Fitting a nanobody to an aromatic patch on a DUF1905 protein

The target, a bacterial DUF1905 domain-containing protein, presents a surface rich in tryptophan, tyrosine and phenylalanine, with charged side chains among them. A binder has to cover broad, flat rings closely while leaving nearby polar groups with partners or access to water. All structures and binding effects here are computed from models, not measured.

Target sequence: MSYRFSAKIWQYKTAGGWYFVSVPERLSKEIRKCNKDLEQGWGRLKARVKTGSSEWDTAIWYDSKMVSYILPLNAPIRRKENLITGMRIVVEVRV

Starting nanobody: QVQLQESGGGLVQPGGSLRLSCAASGTIDGLPNAGWYRQAPGKERELVASIRYNGDTKYAESVEGRFTISRDNVKNTLYLQMNSLKPEDTAMYYCRDLVTGSWGQGTQVTVSS

The predicted pose of the binder on its target:
């Protein structure tokens, strides 16, 4: 099933830092309810993701403090789509 | 495509220690979510330890208190410190990038008198 949403890009504060968007809480609850049996450790789900002109395979993780799945944005995708922290993007996630 | 190369395996006596390394190449982002798995002969591959982007760690019950996963973000290297080794820890150990699902080639750990 595909889920489409808008989210802000955020960066985790570590050396070098990693970049993410969060799946909105309402959609995260729906995704988890429907896909609980497919989750691997720490709520990991395989996902196919689309934003702008890019489509790629990755994974999402459930973060219990945020009550949301988080989706990593790797450097090649960020360069191709000109993604930076704070930008709001439209994302489609198929789990 | 991320490439993973494990090292540090070998033969060790019960009670001994080993430190496994996993060097990641072909990635600028390194290993934000990664883990160590092992596979003993005739058994399925199992998760041993994992580390997330925020530093949280998780361990299989059988290794908790004896094994420590860590990561060097500058070197893009994942480590597994294995202390108080037991014969049942004998297995091929694999590094995995949990973002892409990519596996390393594995490094053999043998614990035997």

Residues are numbered sequentially along each chain, not by an antibody scheme. Every change is in the binder, and each mutant is compared with the working design, the best so far.

Is binding to the target preserved in the N33->F + Y53->W mutant? It is predicted to be preserved and improved. In CDR1, N33 lies against the target's W61, and phenylalanine reaches its F20 as well. In CDR2, tryptophan keeps tyrosine's contacts with target W10, Y12, W18, F20 and I70 but gives up a hydrogen bond to D63, which now forms a salt bridge with binder R52. More ring surface plausibly suits this aromatic site, though neither change can be credited alone. Both enter the working design.

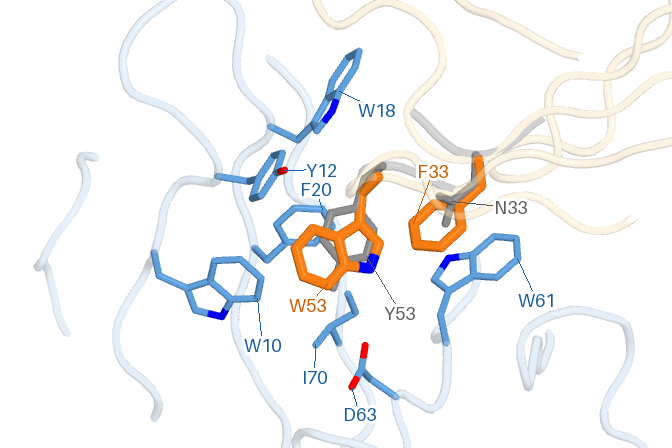
Y53->W and N33->F with target W10, Y12, W18, F20, W61, D63 and I70; old side chains are gray, new ones orange and target residues blue. Throughout, dashed lines are the polar contacts of just the one model drawn; the discussion ignores those that don't recur across predictions.

Consider L31->W + R52->H. Does it raise, lower or preserve binding? It lowers predicted binding. Position 31 in CDR1 only grazes target W18 with either side chain. In CDR2, histidine still meets target W42 but, being shorter and mostly neutral, loses arginine's salt bridge to D63. That is a likely cost, although binder I28, N54 and L98 also lose contacts.

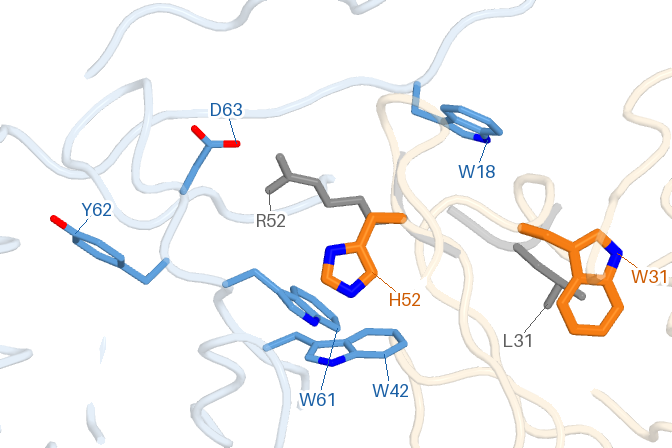
R52->H and L31->W with target W18, W42, W61, Y62 and D63.

Up, down or flat: binding after D56->A? Down, by prediction. This CDR2 position touches target W42 before and after, so the contacts offer no clear explanation. Alanine may simply cover less of the ring.

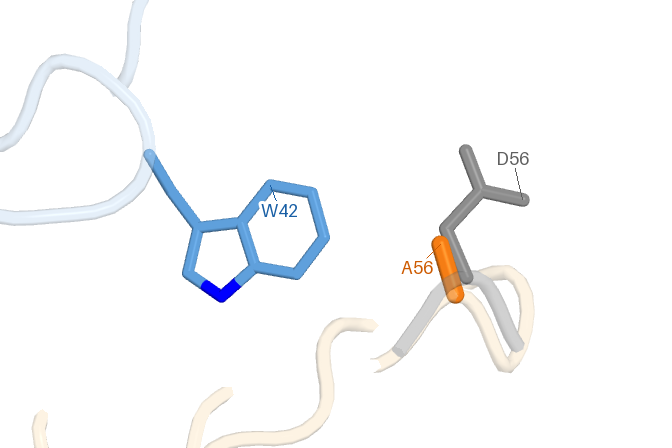
D56->A beside target W42.

So if I introduce I51->Y + T57->Y, does binding go down? Yes, it is expected to drop. Both CDR2 positions are at the fringe of target W42, and the tyrosines stay there. The extra rings gain no contact, and the reason for the loss is not evident at the interface.

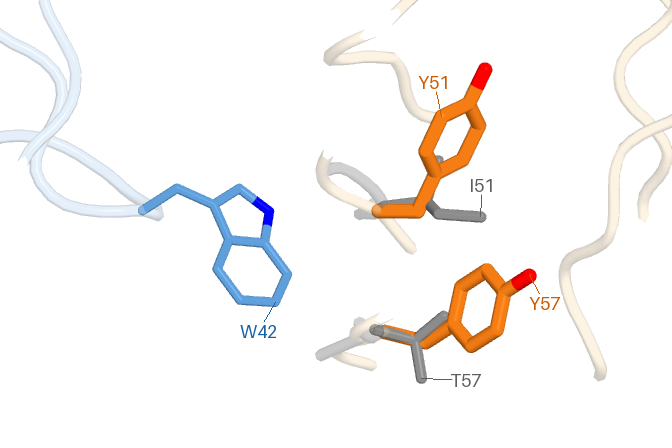
I51->Y and T57->Y near target W42.

If G101->D were made, would binding suffer? No, the modelled binding would improve. Glycine in CDR3 hardly reaches target R44, whereas aspartate forms salt bridges with both R44 and K46. A negative charge makes sense here, especially as the binder's own R96 starts out close to the like charge of R44. D101 joins the working design.

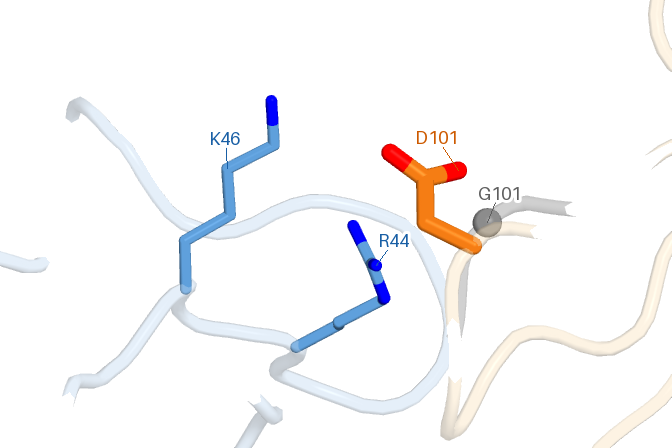
G101->D with target R44 and K46.

Does the F33->N + L98->A mutant retain less affinity than the working design? Yes, it is predicted to retain less. Asparagine still touches target W61, but without a ring to lay against it. In CDR3, alanine keeps the backbone hydrogen bond to target R44 and loses leucine's side-chain contact with it. Both changes remove nonpolar surface, and either could be responsible.

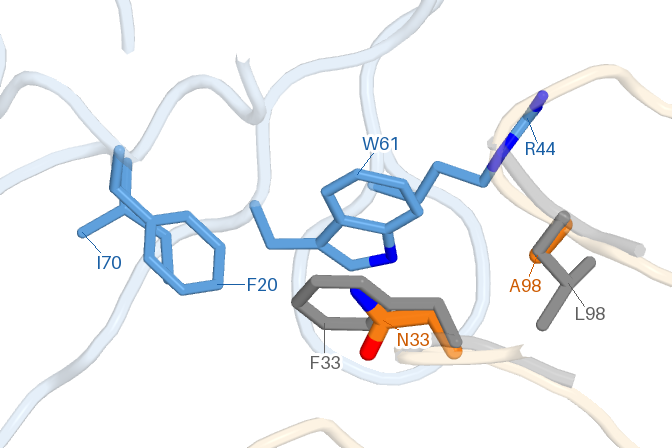
L98->A and F33->N with target F20, R44, W61 and I70.

Is binding preserved in the T27->M + D29->E mutant? Yes, essentially preserved in the prediction. Methionine extends from CDR1 onto target P76. Glutamate keeps the salt bridge to target R78, the contact with A75 and the backbone bond to W18, but loses the contact with N74 and the hydrogen bond to the A75 backbone. Gains and losses may cancel, and the working design stays as it is.

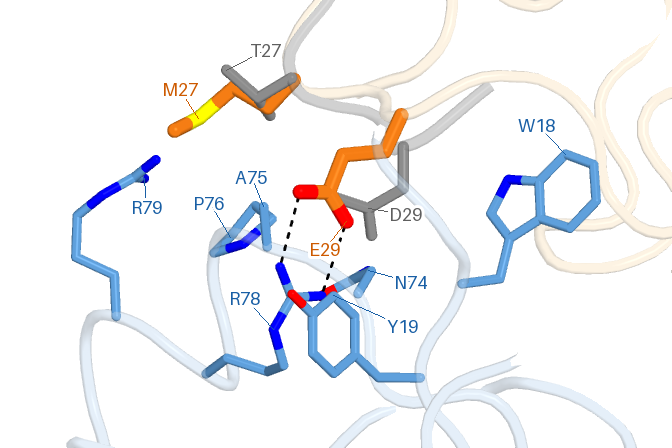
D29->E and T27->M with target W18, N74, A75, P76 and R78.

Consider F33->L + K58->D. Does it raise, lower or preserve binding? It lowers predicted binding sharply. Leucine still meets target W61, and aspartate in CDR2 still meets W42, but binder W53 loses touch with target W10 and M66. Removing the ring at 33 may unsettle the neighbouring aromatic contacts, though the charge reversal at 58 could also contribute.

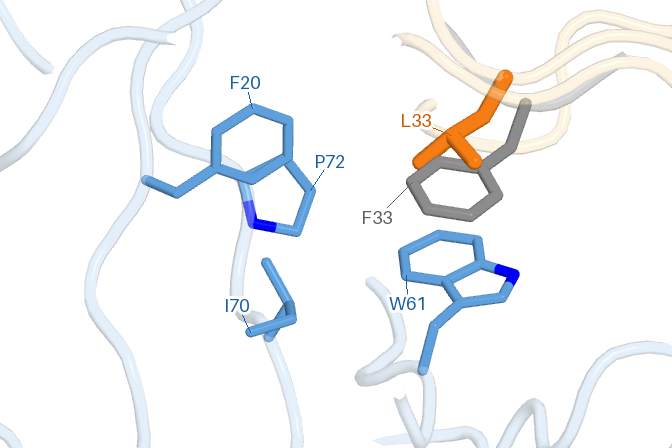
F33->L with target F20, W61, I70 and P72.

Up, down or flat: binding after D29->W + L31->M? Computed to be about flat. Tryptophan gives up aspartate's hydrogen bonds and its salt bridge to target R78, and only brushes W18 and A75. Methionine remains as peripheral to W18 as leucine was, and binder D101 loses its bridge to target K46. The contacts do not explain why this costs so little, but they suggest the polar network at 29 is dispensable. Neither change is kept.

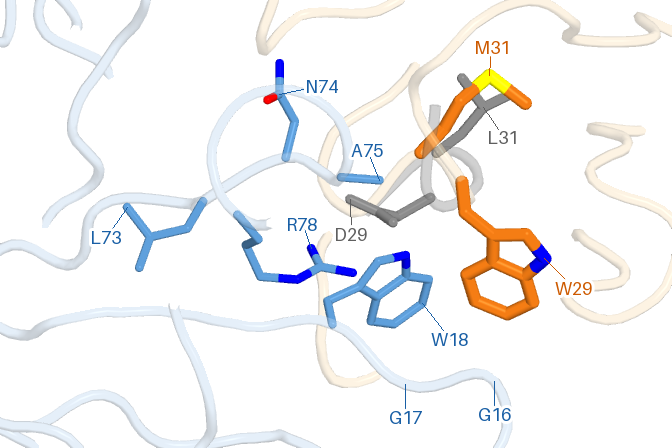
D29->W and L31->M with target W18, L73, N74, A75 and R78.

So if I introduce P32->W, does binding go down? Yes, predicted binding drops. Proline in CDR1 rests on target W18, while tryptophan spreads onto Y19, F20, P72, L73 and N74 too, and binder W53 loses target M66. The large ring probably crowds this spot, so touching more residues need not mean fitting better.

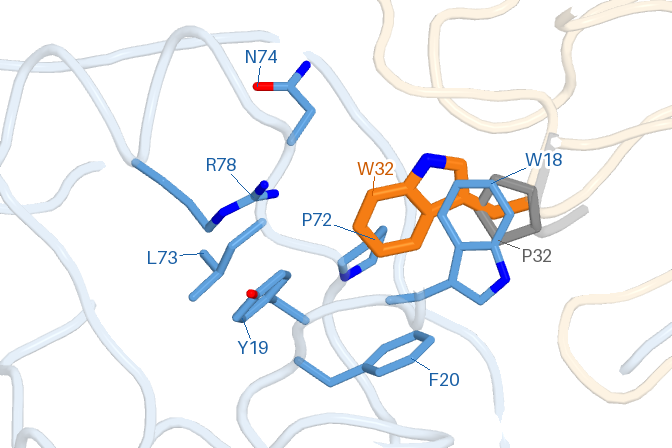
P32->W with target W18, Y19, F20, P72, L73 and N74.

If F33->L + S50->N were made, would binding suffer? Yes, it is expected to suffer badly. Leucine stays against target W61, while asparagine in CDR2 replaces serine's hydrogen bond to W42 with simple contact. Binder D56 loses target W42, and W53 again loses W10 and M66. The repeated shift points toward the shared leucine, without clearing the asparagine.

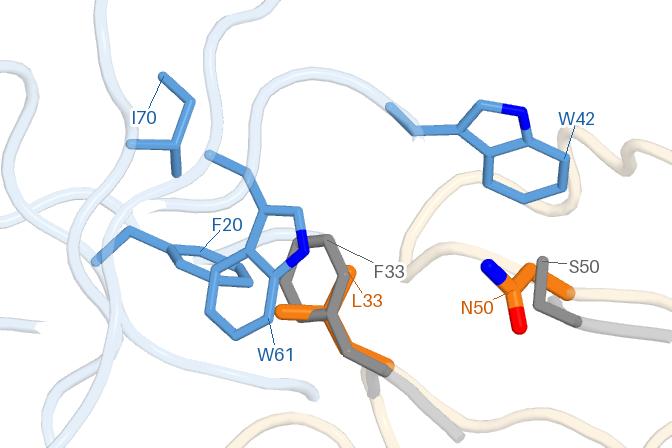
F33->L and S50->N with target F20, W42, W61 and I70.

Does the W53->F + V99->T mutant retain less affinity than the working design? No, its predicted affinity is about the same. Phenylalanine holds target Y12, W18, F20 and I70 but lets go of W10 and M66. In CDR3, the more polar threonine only skims target W61 and P72, where valine sat snugly. A smaller ring at 53 seems acceptable, though opposing effects could be hidden in the pair. The working design is unchanged.

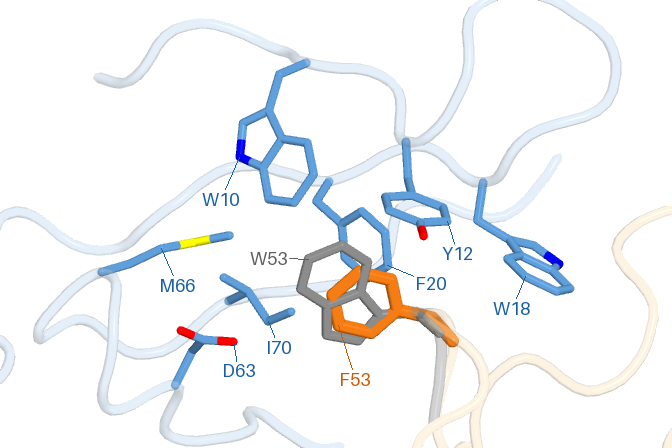
W53->F with target W10, Y12, W18, F20, M66 and I70.

Is binding preserved in the T57->V mutant? Yes, essentially so in the model. Swapping a hydroxyl for a methyl keeps the shape, and both residues make only glancing contact with target W42. The hydroxyl appears unimportant, and the change is not adopted.

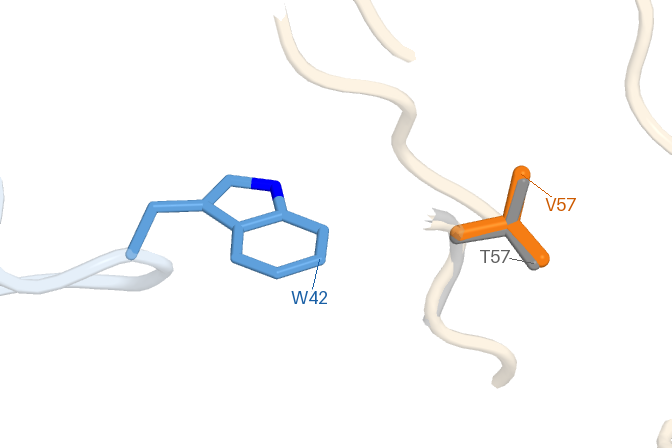
T57->V near target W42.

Consider D56->M. Does it raise, lower or preserve binding? It roughly preserves predicted binding. Methionine lies against target W42 as aspartate does. Since alanine fared worse, this position seems to need some side-chain bulk more than a negative charge. The working design keeps D56.

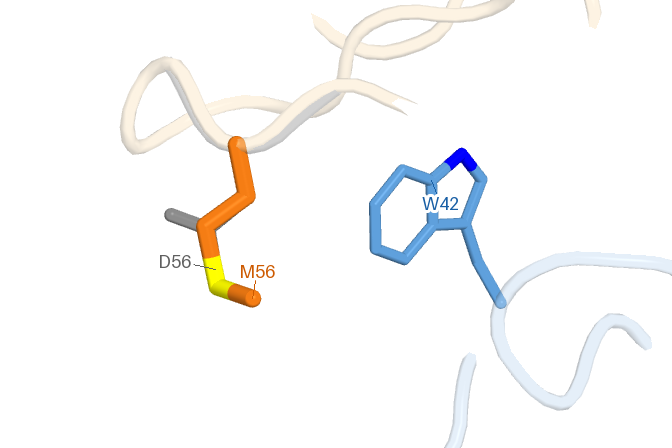
D56->M beside target W42.

Up, down or flat: binding after F33->I + S50->G? Far down, by prediction. Isoleucine still touches target W61, but glycine cannot make serine's hydrogen bond to W42. Binder D56 loses target W42, and W53 gains W61 while losing W10 and M66. As with leucine, a greasy side chain at 33 may be a poor substitute for a flat ring, though the change at 50 again clouds the cause.

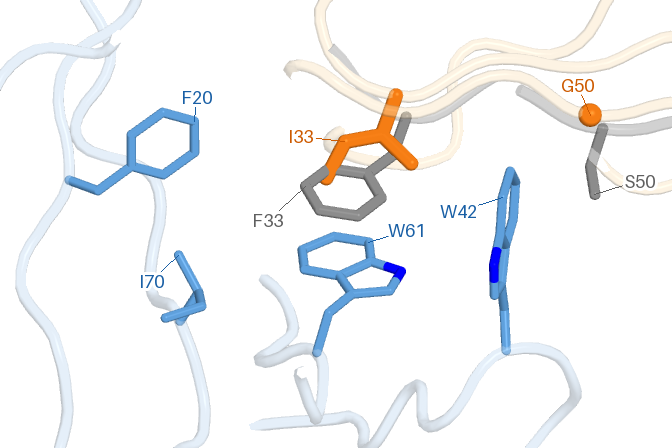
F33->I and S50->G with target F20, W42, W61 and I70.

So if I introduce P32->A + W53->F, does binding go down? No, it is predicted to go up. Alanine keeps the contact with target W18, and phenylalanine meets W10, Y12, W18, F20 and I70, giving up only M66. New backbone hydrogen bonds link binder G30 to target W18 and binder V99 to target T58, while D101 loses its bridge to K46. Removing proline's constraint may let CDR1 settle closer, but neither change was tried alone. Both are carried forward.

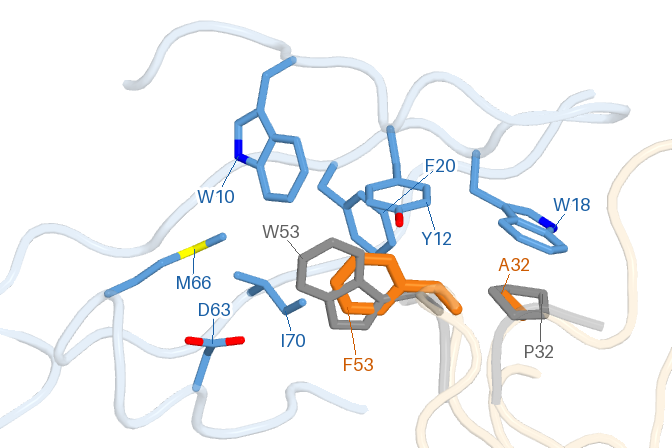
W53->F and P32->A with target W10, Y12, W18, F20, M66 and I70.

This mutant is the best overall. It differs from the start by P32->A + N33->F + Y53->F + G101->D, and its predicted binding is far better, with a confidently modelled interface.

Final nanobody: QVQLQESGGGLVQPGGSLRLSCAASGTIDGLAFAGWYRQAPGKERELVASIRFNGDTKYAESVEGRFTISRDNVKNTLYLQMNSLKPEDTAMYYCRDLVTDSWGQGTQVTVSS

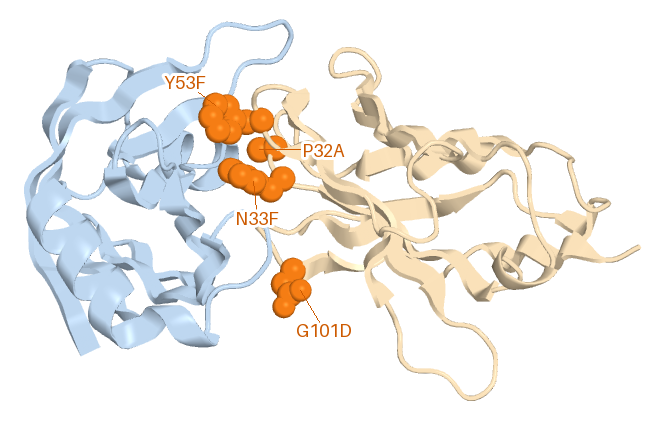
The whole final complex, with the target pale blue, the binder pale orange and side chains that differ from the start as orange spheres.

What does this target want from a binder? The predictions favor aromatic rings at binder positions 33 and 53: phenylalanine against target F20 and W61, and phenylalanine or tryptophan among W10, Y12, W18, F20 and I70. Every mutant that removed F33 fared worse, though each carried a second change. Position 32, against target W18, appears best kept small.

Around target W42, the favored design keeps a hydrogen-bonding serine at 50, more than alanine at 56, lysine at 58, and arginine at 52, which also pairs with target D63. In CDR3, it keeps nonpolar L98 against target R44 and V99 against W61 and P72. Aspartate at 101, near the target's positive charges, improves predicted binding on its own, although its salt bridges do not persist in the final model.

Binder positions 27, 29 and 31 tolerate some substitutions with no predicted gain. The models argue against tryptophan at 32, paired tyrosines at 51 and 57, and trading the ring at 33 for an aliphatic or polar side chain.